Designing a Minibinder for a Cache Domain Protein

The target is a Cache domain-containing protein from Gammaproteobacteria.

Target sequence: MASTAQAEEAPESLKSVLLELHQWDQDPVLIAAIEEQNAKNVSIEQIKQRDHQWMATSDVDDFMNQLMNNEAAQHLFELESSQPYFLEMFLTANQGENVAMTNKTSDYWQGDEAKFTQAQTPGQLYVSDVEYDDSTMTYLVQVSIPMLKNDQVIGVLVVGINLDELP

Starting binder, 81 residues: DEEEDKDKAIEYYAKVAIEEEGFDEEDADLVEKLVKDPKFRKWLLKRMGPDLSDKNVEYTALRFIKLVRKWLRREKRKKRQ

The two are predicted to dock like this:
């Protein structure tokens, strides 16, 4: 559930979208991808090293391309295409590292960002403040969905919502 | 070289998208102009990876169509401002 303050500011159509997004928290394709990454037991130091390399790369390299073309990414693209108000989506594993994305993100590691840290309670979505994205010239919020296995958060799905496209 | 391969891939997927009716008539005309626009090409390549292989043709074409539509929505907002 979104925080009380943000829910009070949300338009009725955003509340409907949040109810839709709640249903995705056990999506089997996304859960499988998270579990695969979590099973690798990559150290936080290796994740941060990859994050540094990611932020130093201006183009899309092979590793980033893999995250945009794997099975989970194709599934995210289908979900993104299901409604006009879905802008971008990316999925993290349990330490906040990306496992799939529909567009290149600015960071590989989300572990110190509110979109990850505030989505660690089962069933409790996090809704960001309203942001303006210069690249798309849109006002958006990011919604973070704690992804669940056996009632435990194992990763986070982040969904960008175009506020201008809400019904 | 890889830059030439990326340029060929963009032209290929634009052709596929137009032929498969991924765009309406208005947008198809804009796509033909967009694939020649260096600003669009630069923007696109930061969002589409270097792997435009034929193994993923359908998926890559759908991504291309989606990205073109995002660009066109952005251009419409600029004109209203």
């Amino acid at each position: 559930m979104a925080s009380t303050a943000q829910a009070e500011e949300a338009p009725e159509s955003l509340k409907s979208v949040l109810l839709e997004l709640h249903q995705w928290d056990q999506d089997p394709v996304l859960i499988a991808a998270i579990e695969e990454q979590n099973a690798k037991n990559v150290s936080i130091e290796q994740i941060k090293q990859r994050d540094h390399q990611w932020m130093a790369t201006s183009d899309v390299d092979d590793f980033m391309n893999q995250l945009m073309n794997n099975e989970a990414a194709q599934h995210l693209f289908e979900l993104e295409s299901s409604q006009p108000y879905f802008l971008e989506m990316f999925l993290t594993a349990n330490q906040g590292e990306n496992v799939a994305m529909t567009n290149k993100t600015s960071d590989y590691w989300q572990g110190d960002e509110a979109k990850f840290t505030q989505a660690q309670t089962p069933g409790q979505l996090y809704v960001s403040d309203v942001e303006y994205d210069d690249s798309t010239m849109t006002y958006l919020v990011q919604v973070s969905i704690p992804m669940l296995k056996n009632d435990q958060v194992i990763g986070v799905l982040v969904v960008g919502i175009n506020l201008d496209e809400l019904p | 070289d890889e830059e030439e391969d990326k340029d060929k891939a963009i032209e290929y997927y634009a052709k596929v998208a137009i032929e498969e009716e991924g765009f309406d008539e208005e947008d198809a005309d804009l796509v033909e102009k967009l694939v020649k626009d260096p600003k669009f090409r630069k923007w696109l390549l930061k969002r589409m990876g270097p792997d435009l292989s034929d193994k993923n043709v359908e998926y890559t074409a759908l991504r291309f169509i989606k990205l073109v539509r995002k660009w066109l929505r952005r251009e419409k907002r600029k004109k209203r401002q």

The target's site includes a helical face bearing Met68, Phe77 and Glu80, and loops around Val60, Asn103 and Ser135. The binder initially meets it mainly through helix 4. All structures here are computer models, and every outcome is a prediction from them rather than a measurement.

Each mutant changes the binder and is compared with the baseline, the best design so far, which stays unless replaced.

1. Does the binder attach better after R47Y+P50S? Result: No, it is predicted to attach about as before. In helix 3, Arg47 only grazes the target, whereas tyrosine rests against target Asn103 and hydrogen-bonds to Ser135. Loop residue 50 trades contact with target Val60 for hydrogen bonds to Asn65. The new bonds bring no net gain.

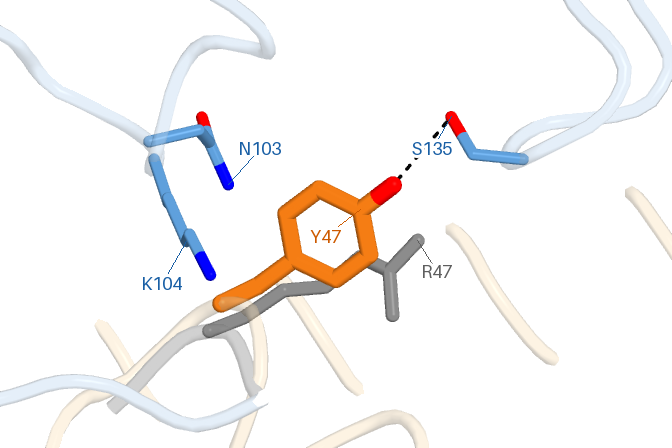
R47Y near target Asn103, Lys104 and Ser135, with the old side chain gray, the new one orange and target residues blue. These views use one predicted model apiece and draw its polar contacts as dashes; the discussion ignores those that don't recur across predictions.

2. Would binding be better or worse after R74Y+Q81F? Result: Worse, in the prediction. Binder Arg74 lies along target Ser135 to Met137, hydrogen-bonding to the Ser135 backbone, while Gln81 only brushes Met137. The mutant has no reliable placement, but a rigid ring may poorly replace arginine's flexible reach.

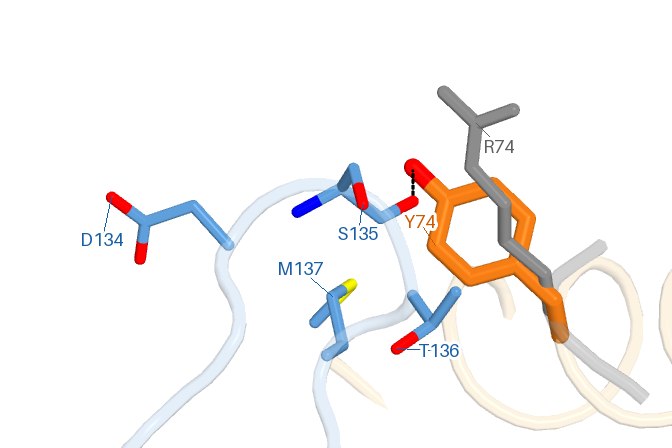
R74Y beside target Asp134 to Met137.

3. True or false: R74Q+R77P weakens binding. Result: True, predicted binding falls. Both binder arginines hydrogen-bond to the backbone of the target's Ser135 to Met137 stretch, and Arg77 also pairs with target Asp164. The mutant cannot be placed with confidence. Glutamine is shorter, and proline probably disrupts helix 4.

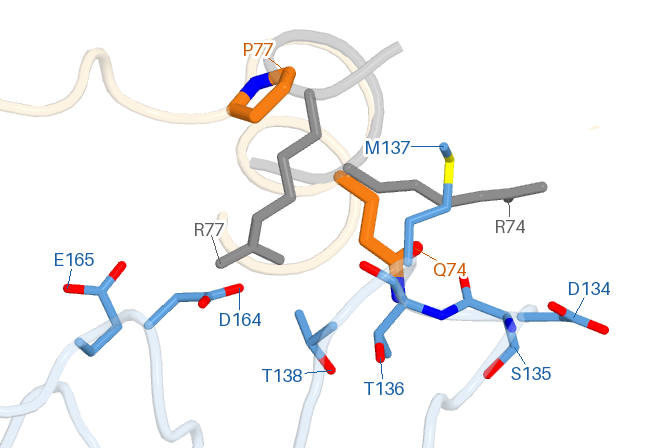
R74Q+R77P overlaid on the earlier pose, near target Asp134 to Thr138, Asp164 and Glu165.

4. Can you say whether P50A+K66L improves attachment? Result: It does not; the modelled binder attaches less well. In the baseline, Pro50 touches target Val60, and Lys66 lies against target Phe77 and Glu80. The new pose is uncertain, though leucine plausibly suits the acidic glutamate less than lysine does.

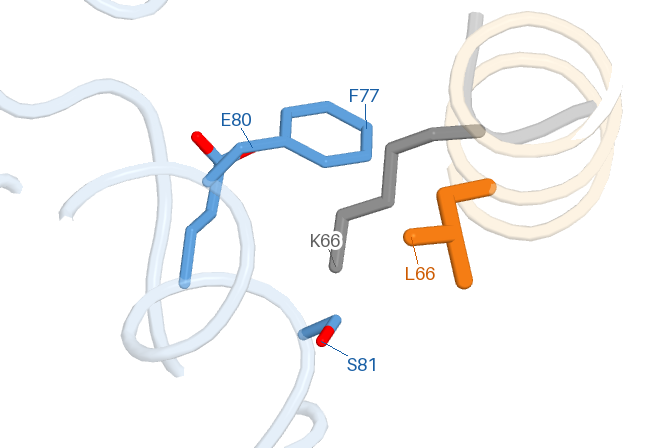
K66L near target Phe77, Glu80 and Ser81.

5. Is binding better or worse after L45G+K46E? Result: Far better, as computed. Binder Leu45 in helix 3 hardly reaches target Val60, but Gly45 makes a backbone-to-backbone hydrogen bond with it, perhaps because losing the side chain allows a closer approach. Residue 46 stays at the edge, now acidic near target Lys104. Binder Lys6 gains a salt bridge to target Asp59, Arg63 contacts Met68, and Lys66 hydrogen-bonds to Ser81. Both changes enter the baseline.

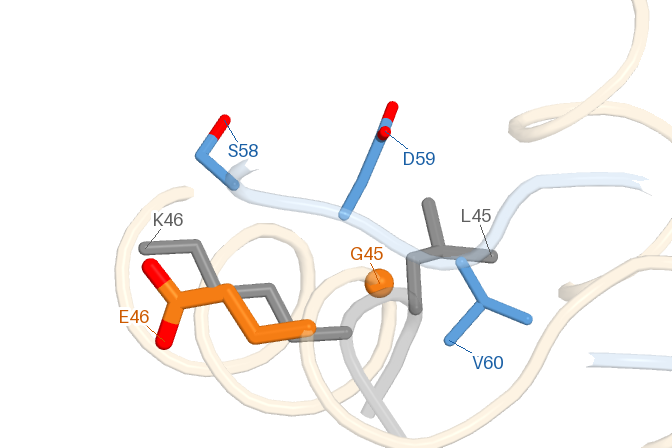
L45G+K46E near target Ser58, Asp59 and Val60.

6. True or false: with R47K+L62I, the binder falls short of the baseline. Result: True, it is predicted to bind far less well. Binder Arg47 is peripheral, and Leu62 in helix 4 rests on target Phe77. With no trustworthy mutant pose, the contacts cannot explain why such conservative changes cost so much.

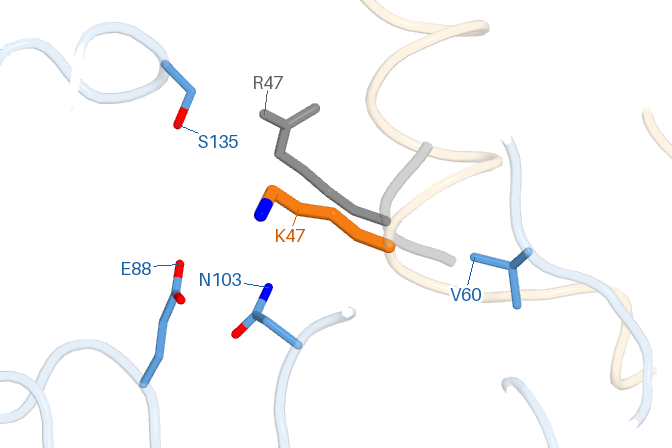
R47K overlaid on the earlier pose, near target Val60, Glu88, Asn103 and Ser135.

7. Does R47Y+K78E help the binder attach? Result: No, predicted attachment is weaker. This time Tyr47 only skims the target, and Glu78 keeps the lysine's contact with target Met137. Elsewhere, binder Lys66 loses its bond to target Ser81, and Arg74 its packing on Ser135, so the cost may be indirect.

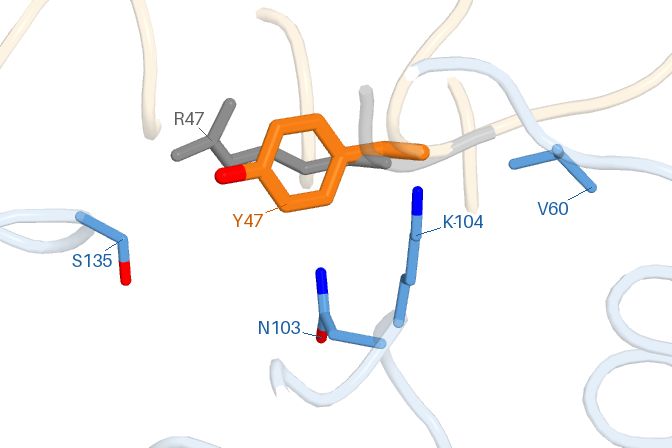
R47Y near target Val60, Asn103, Lys104 and Ser135.

8. Would the binder do better or worse with P50L+R63V? Result: Far worse, by prediction. Binder Pro50 now has no lasting contact, but Arg63 spans target Met68 and Phe77 and hydrogen-bonds to the Thr102 backbone. The mutant's position is unresolved; short, nonpolar valine probably cannot do both jobs.

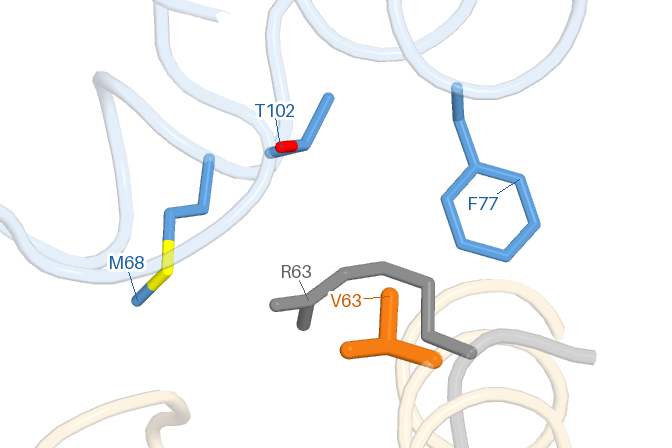
R63V near target Met68, Phe77 and Thr102.

9. True or false: E3Q+G49S leaves the binder less able to bind. Result: False; it is predicted to bind better. Residue 3 in helix 1 makes no consistent contact either way. In the binder's loop, Ser49 settles against target Val60, which glycine only grazed. That fit may help, although the Lys6 salt bridge and Lys78's contact with target Met137 disappear. Both changes join the baseline.

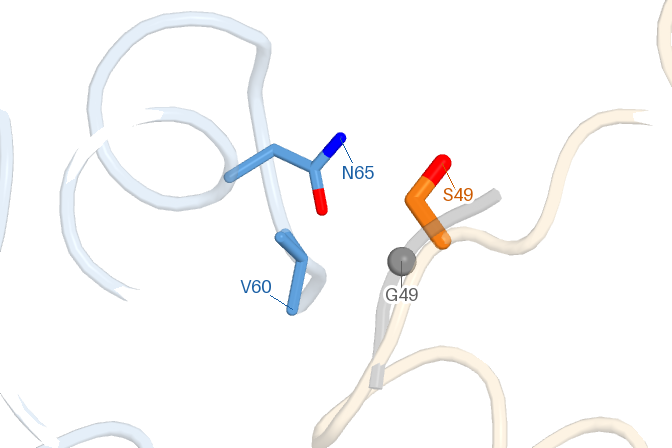
G49S near target Val60 and Asn65.

10. Does the binder attach better after E46K+K66R? Result: No, far less well in the model. Binder Arg66 keeps the salt bridge to target Glu80 and adds contacts with Phe77 and Ser81. However, binder Arg74 and Arg77 lose backbone bonds to target Asp134 and Met137, respectively. Lys46 stays peripheral, where target Lys104 might repel it.

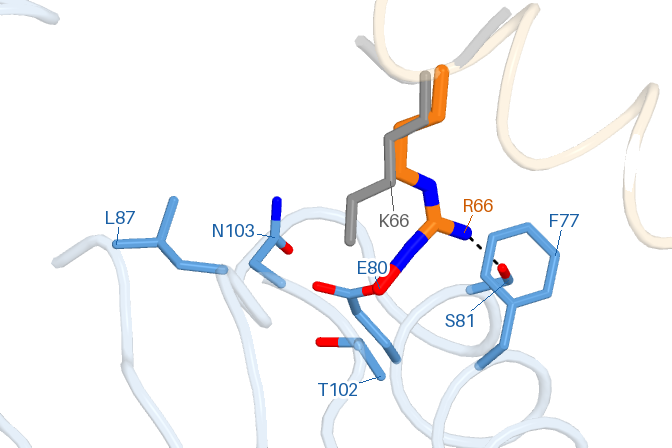
K66R among target Phe77, Glu80, Ser81, Leu87, Thr102 and Asn103.

11. Better or worse after L30A+L62R? Result: Predicted binding is far worse, with no dependable pose. Binder Leu30 in helix 2 has no steady hold on the target, so alanine may instead disturb the binder's fold. Arginine at 62 may be too long for leucine's spot on target Phe77.

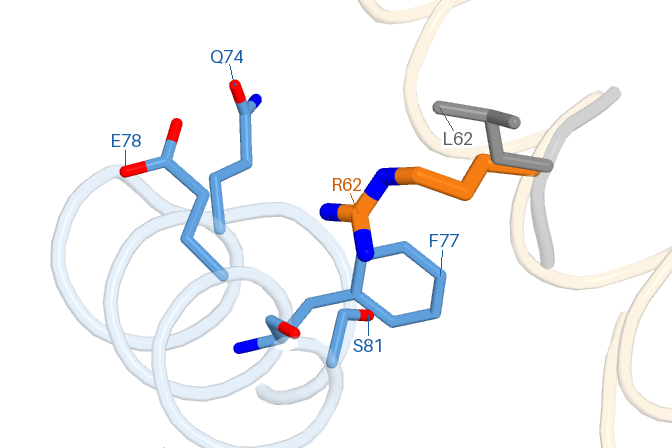
L62R overlaid on the earlier pose, near target Gln74, Phe77, Glu78 and Ser81.

12. True or false: K66Y+L67Q binds less well than the baseline. Result: True, according to the prediction. Binder Tyr66 reaches target Phe77 but turns the salt bridge with Glu80 into a hydrogen bond. Gln67 hydrogen-bonds to target Asn103, which leucine scarcely touched. These gains may not repay the lost charge pair.

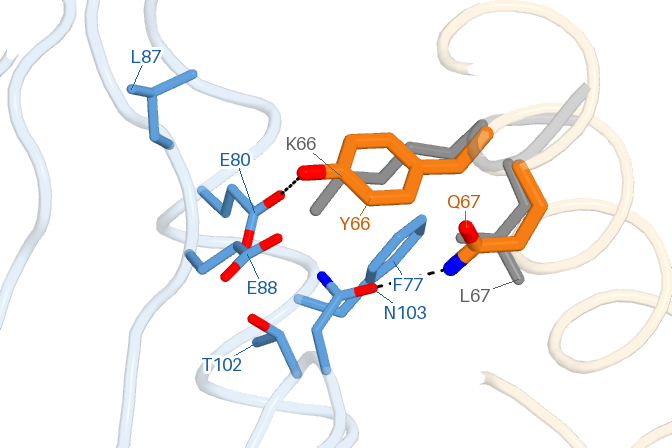
K66Y+L67Q among target Phe77, Glu80, Leu87, Glu88, Thr102 and Asn103.

13. Is attachment improved by G45A+E46N? Result: No, it is expected to weaken. Binder Ala45 keeps the backbone bond to target Val60, and Asn46 stays as marginal as glutamate. The contacts offer no explanation; the added methyl or the lost charge could matter.

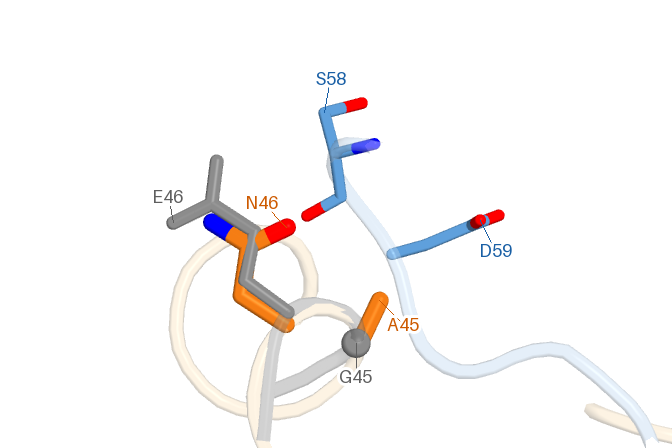
G45A+E46N near target Ser58 and Asp59.

14. Would L62N+R77L bind better or worse? Result: Neither, predicted binding is similar. Binder Asn62, polar but close to leucine in size, still rests on target Phe77. Leu77 keeps contact with target Met137 but loses arginine's backbone bonds. Binder Arg73 now bonds to the target's Thr136 backbone, possibly compensating.

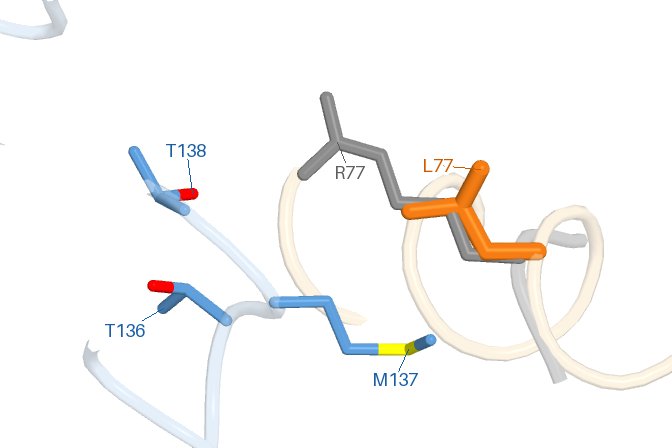
R77L beside target Thr136, Met137 and Thr138.

15. True or false: L67N+Q81V weakens binding. Result: False; it should bind about as well in the model. Binder residues 67 and 81 give up only glancing contacts with target Asn103 and Met137. Binder Arg74 also loses its contacts with target Asp134, Ser135 and Met137, so that exact arrangement seems dispensable.

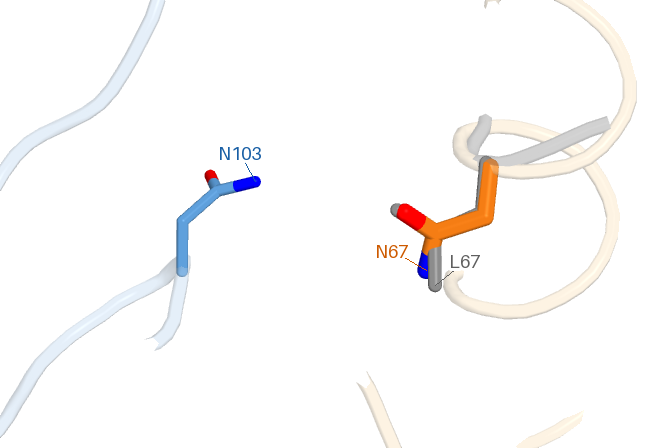
L67N near target Asn103.

16. Does the binder attach better with E46K+N56D? Result: No, computed attachment is far weaker. Binder loop residue 56 loses its hydrogen bond to target Gln74, and Lys46 again sits near target Lys104. New contacts from binder Ser49 to target Asn65 and from Lys78 to Met137 do not offset the decline. The lost bond or charge repulsion could be responsible.

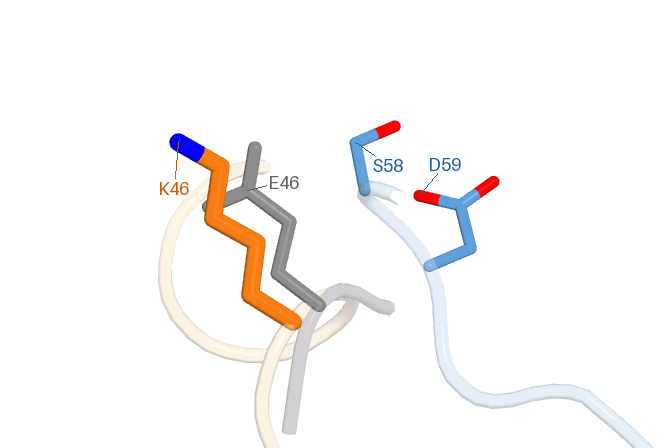
E46K near target Ser58 and Asp59.

17. Is binding better or worse after K66H+R74A? Result: Far worse, as predicted by the models. Binder His66 touches target Phe77 and hydrogen-bonds to Glu80, but the salt bridge is gone. Ala74 loses the bond to the target's Asp134 backbone and hardly reaches that loop. Both losses probably contribute, despite a new bond from binder Arg63 to the target's Thr102 backbone.

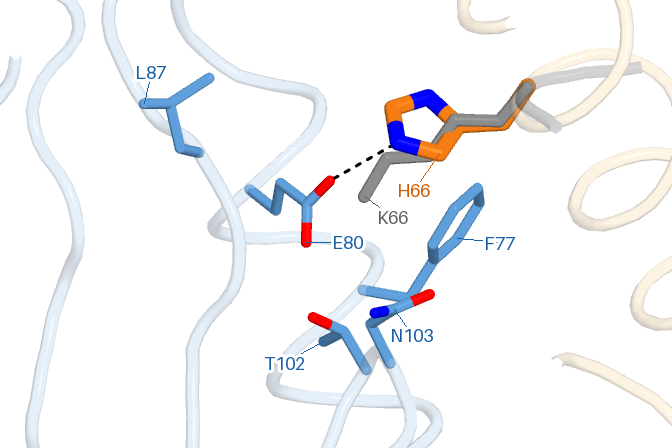
K66H among target Phe77, Glu80, Leu87, Thr102 and Asn103.

The best design is mutant 9, carrying E3Q+L45G+K46E+G49S. It has a confidently modelled interface and is predicted to bind far better than the start.

Final sequence: DEQEDKDKAIEYYAKVAIEEEGFDEEDADLVEKLVKDPKFRKWLGERMSPDLSDKNVEYTALRFIKLVRKWLRREKRKKRQ

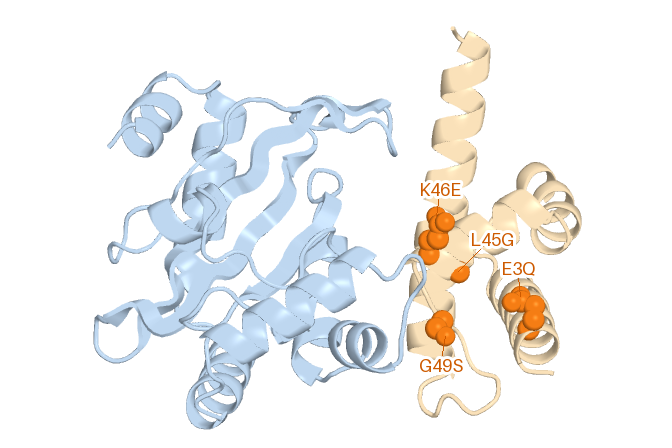
The final complex, with the target pale blue, the binder pale orange and side chains differing from the start as orange spheres.

What does this target want? Changes came in pairs, so individual preferences remain inferences. Near target Val60, the predictions favor small binder residues, Gly45 for a backbone bond and Ser49 for packing, with acidic Glu46 alongside.

Against the target's helical face, they favor keeping binder Tyr59 and long-chained Arg63 over Met68 and Phe77, Asn56 bonded to Gln74, and a medium-sized residue at 62, leucine or possibly asparagine. Binder Lys66 and Lys70 supply positive charge for target Glu80 and Glu88. Along target Asp134 to Met137, binder Arg74 and Arg77 provide reach and backbone hydrogen bonds, although leucine at 77 is tolerated in one pairing.

The predictions argue against lysine at 46, proline at 77, isoleucine or arginine at 62, and shortening Arg63. Every mutant replacing Lys66 or Arg74 also fares worse, even those that gain new contacts.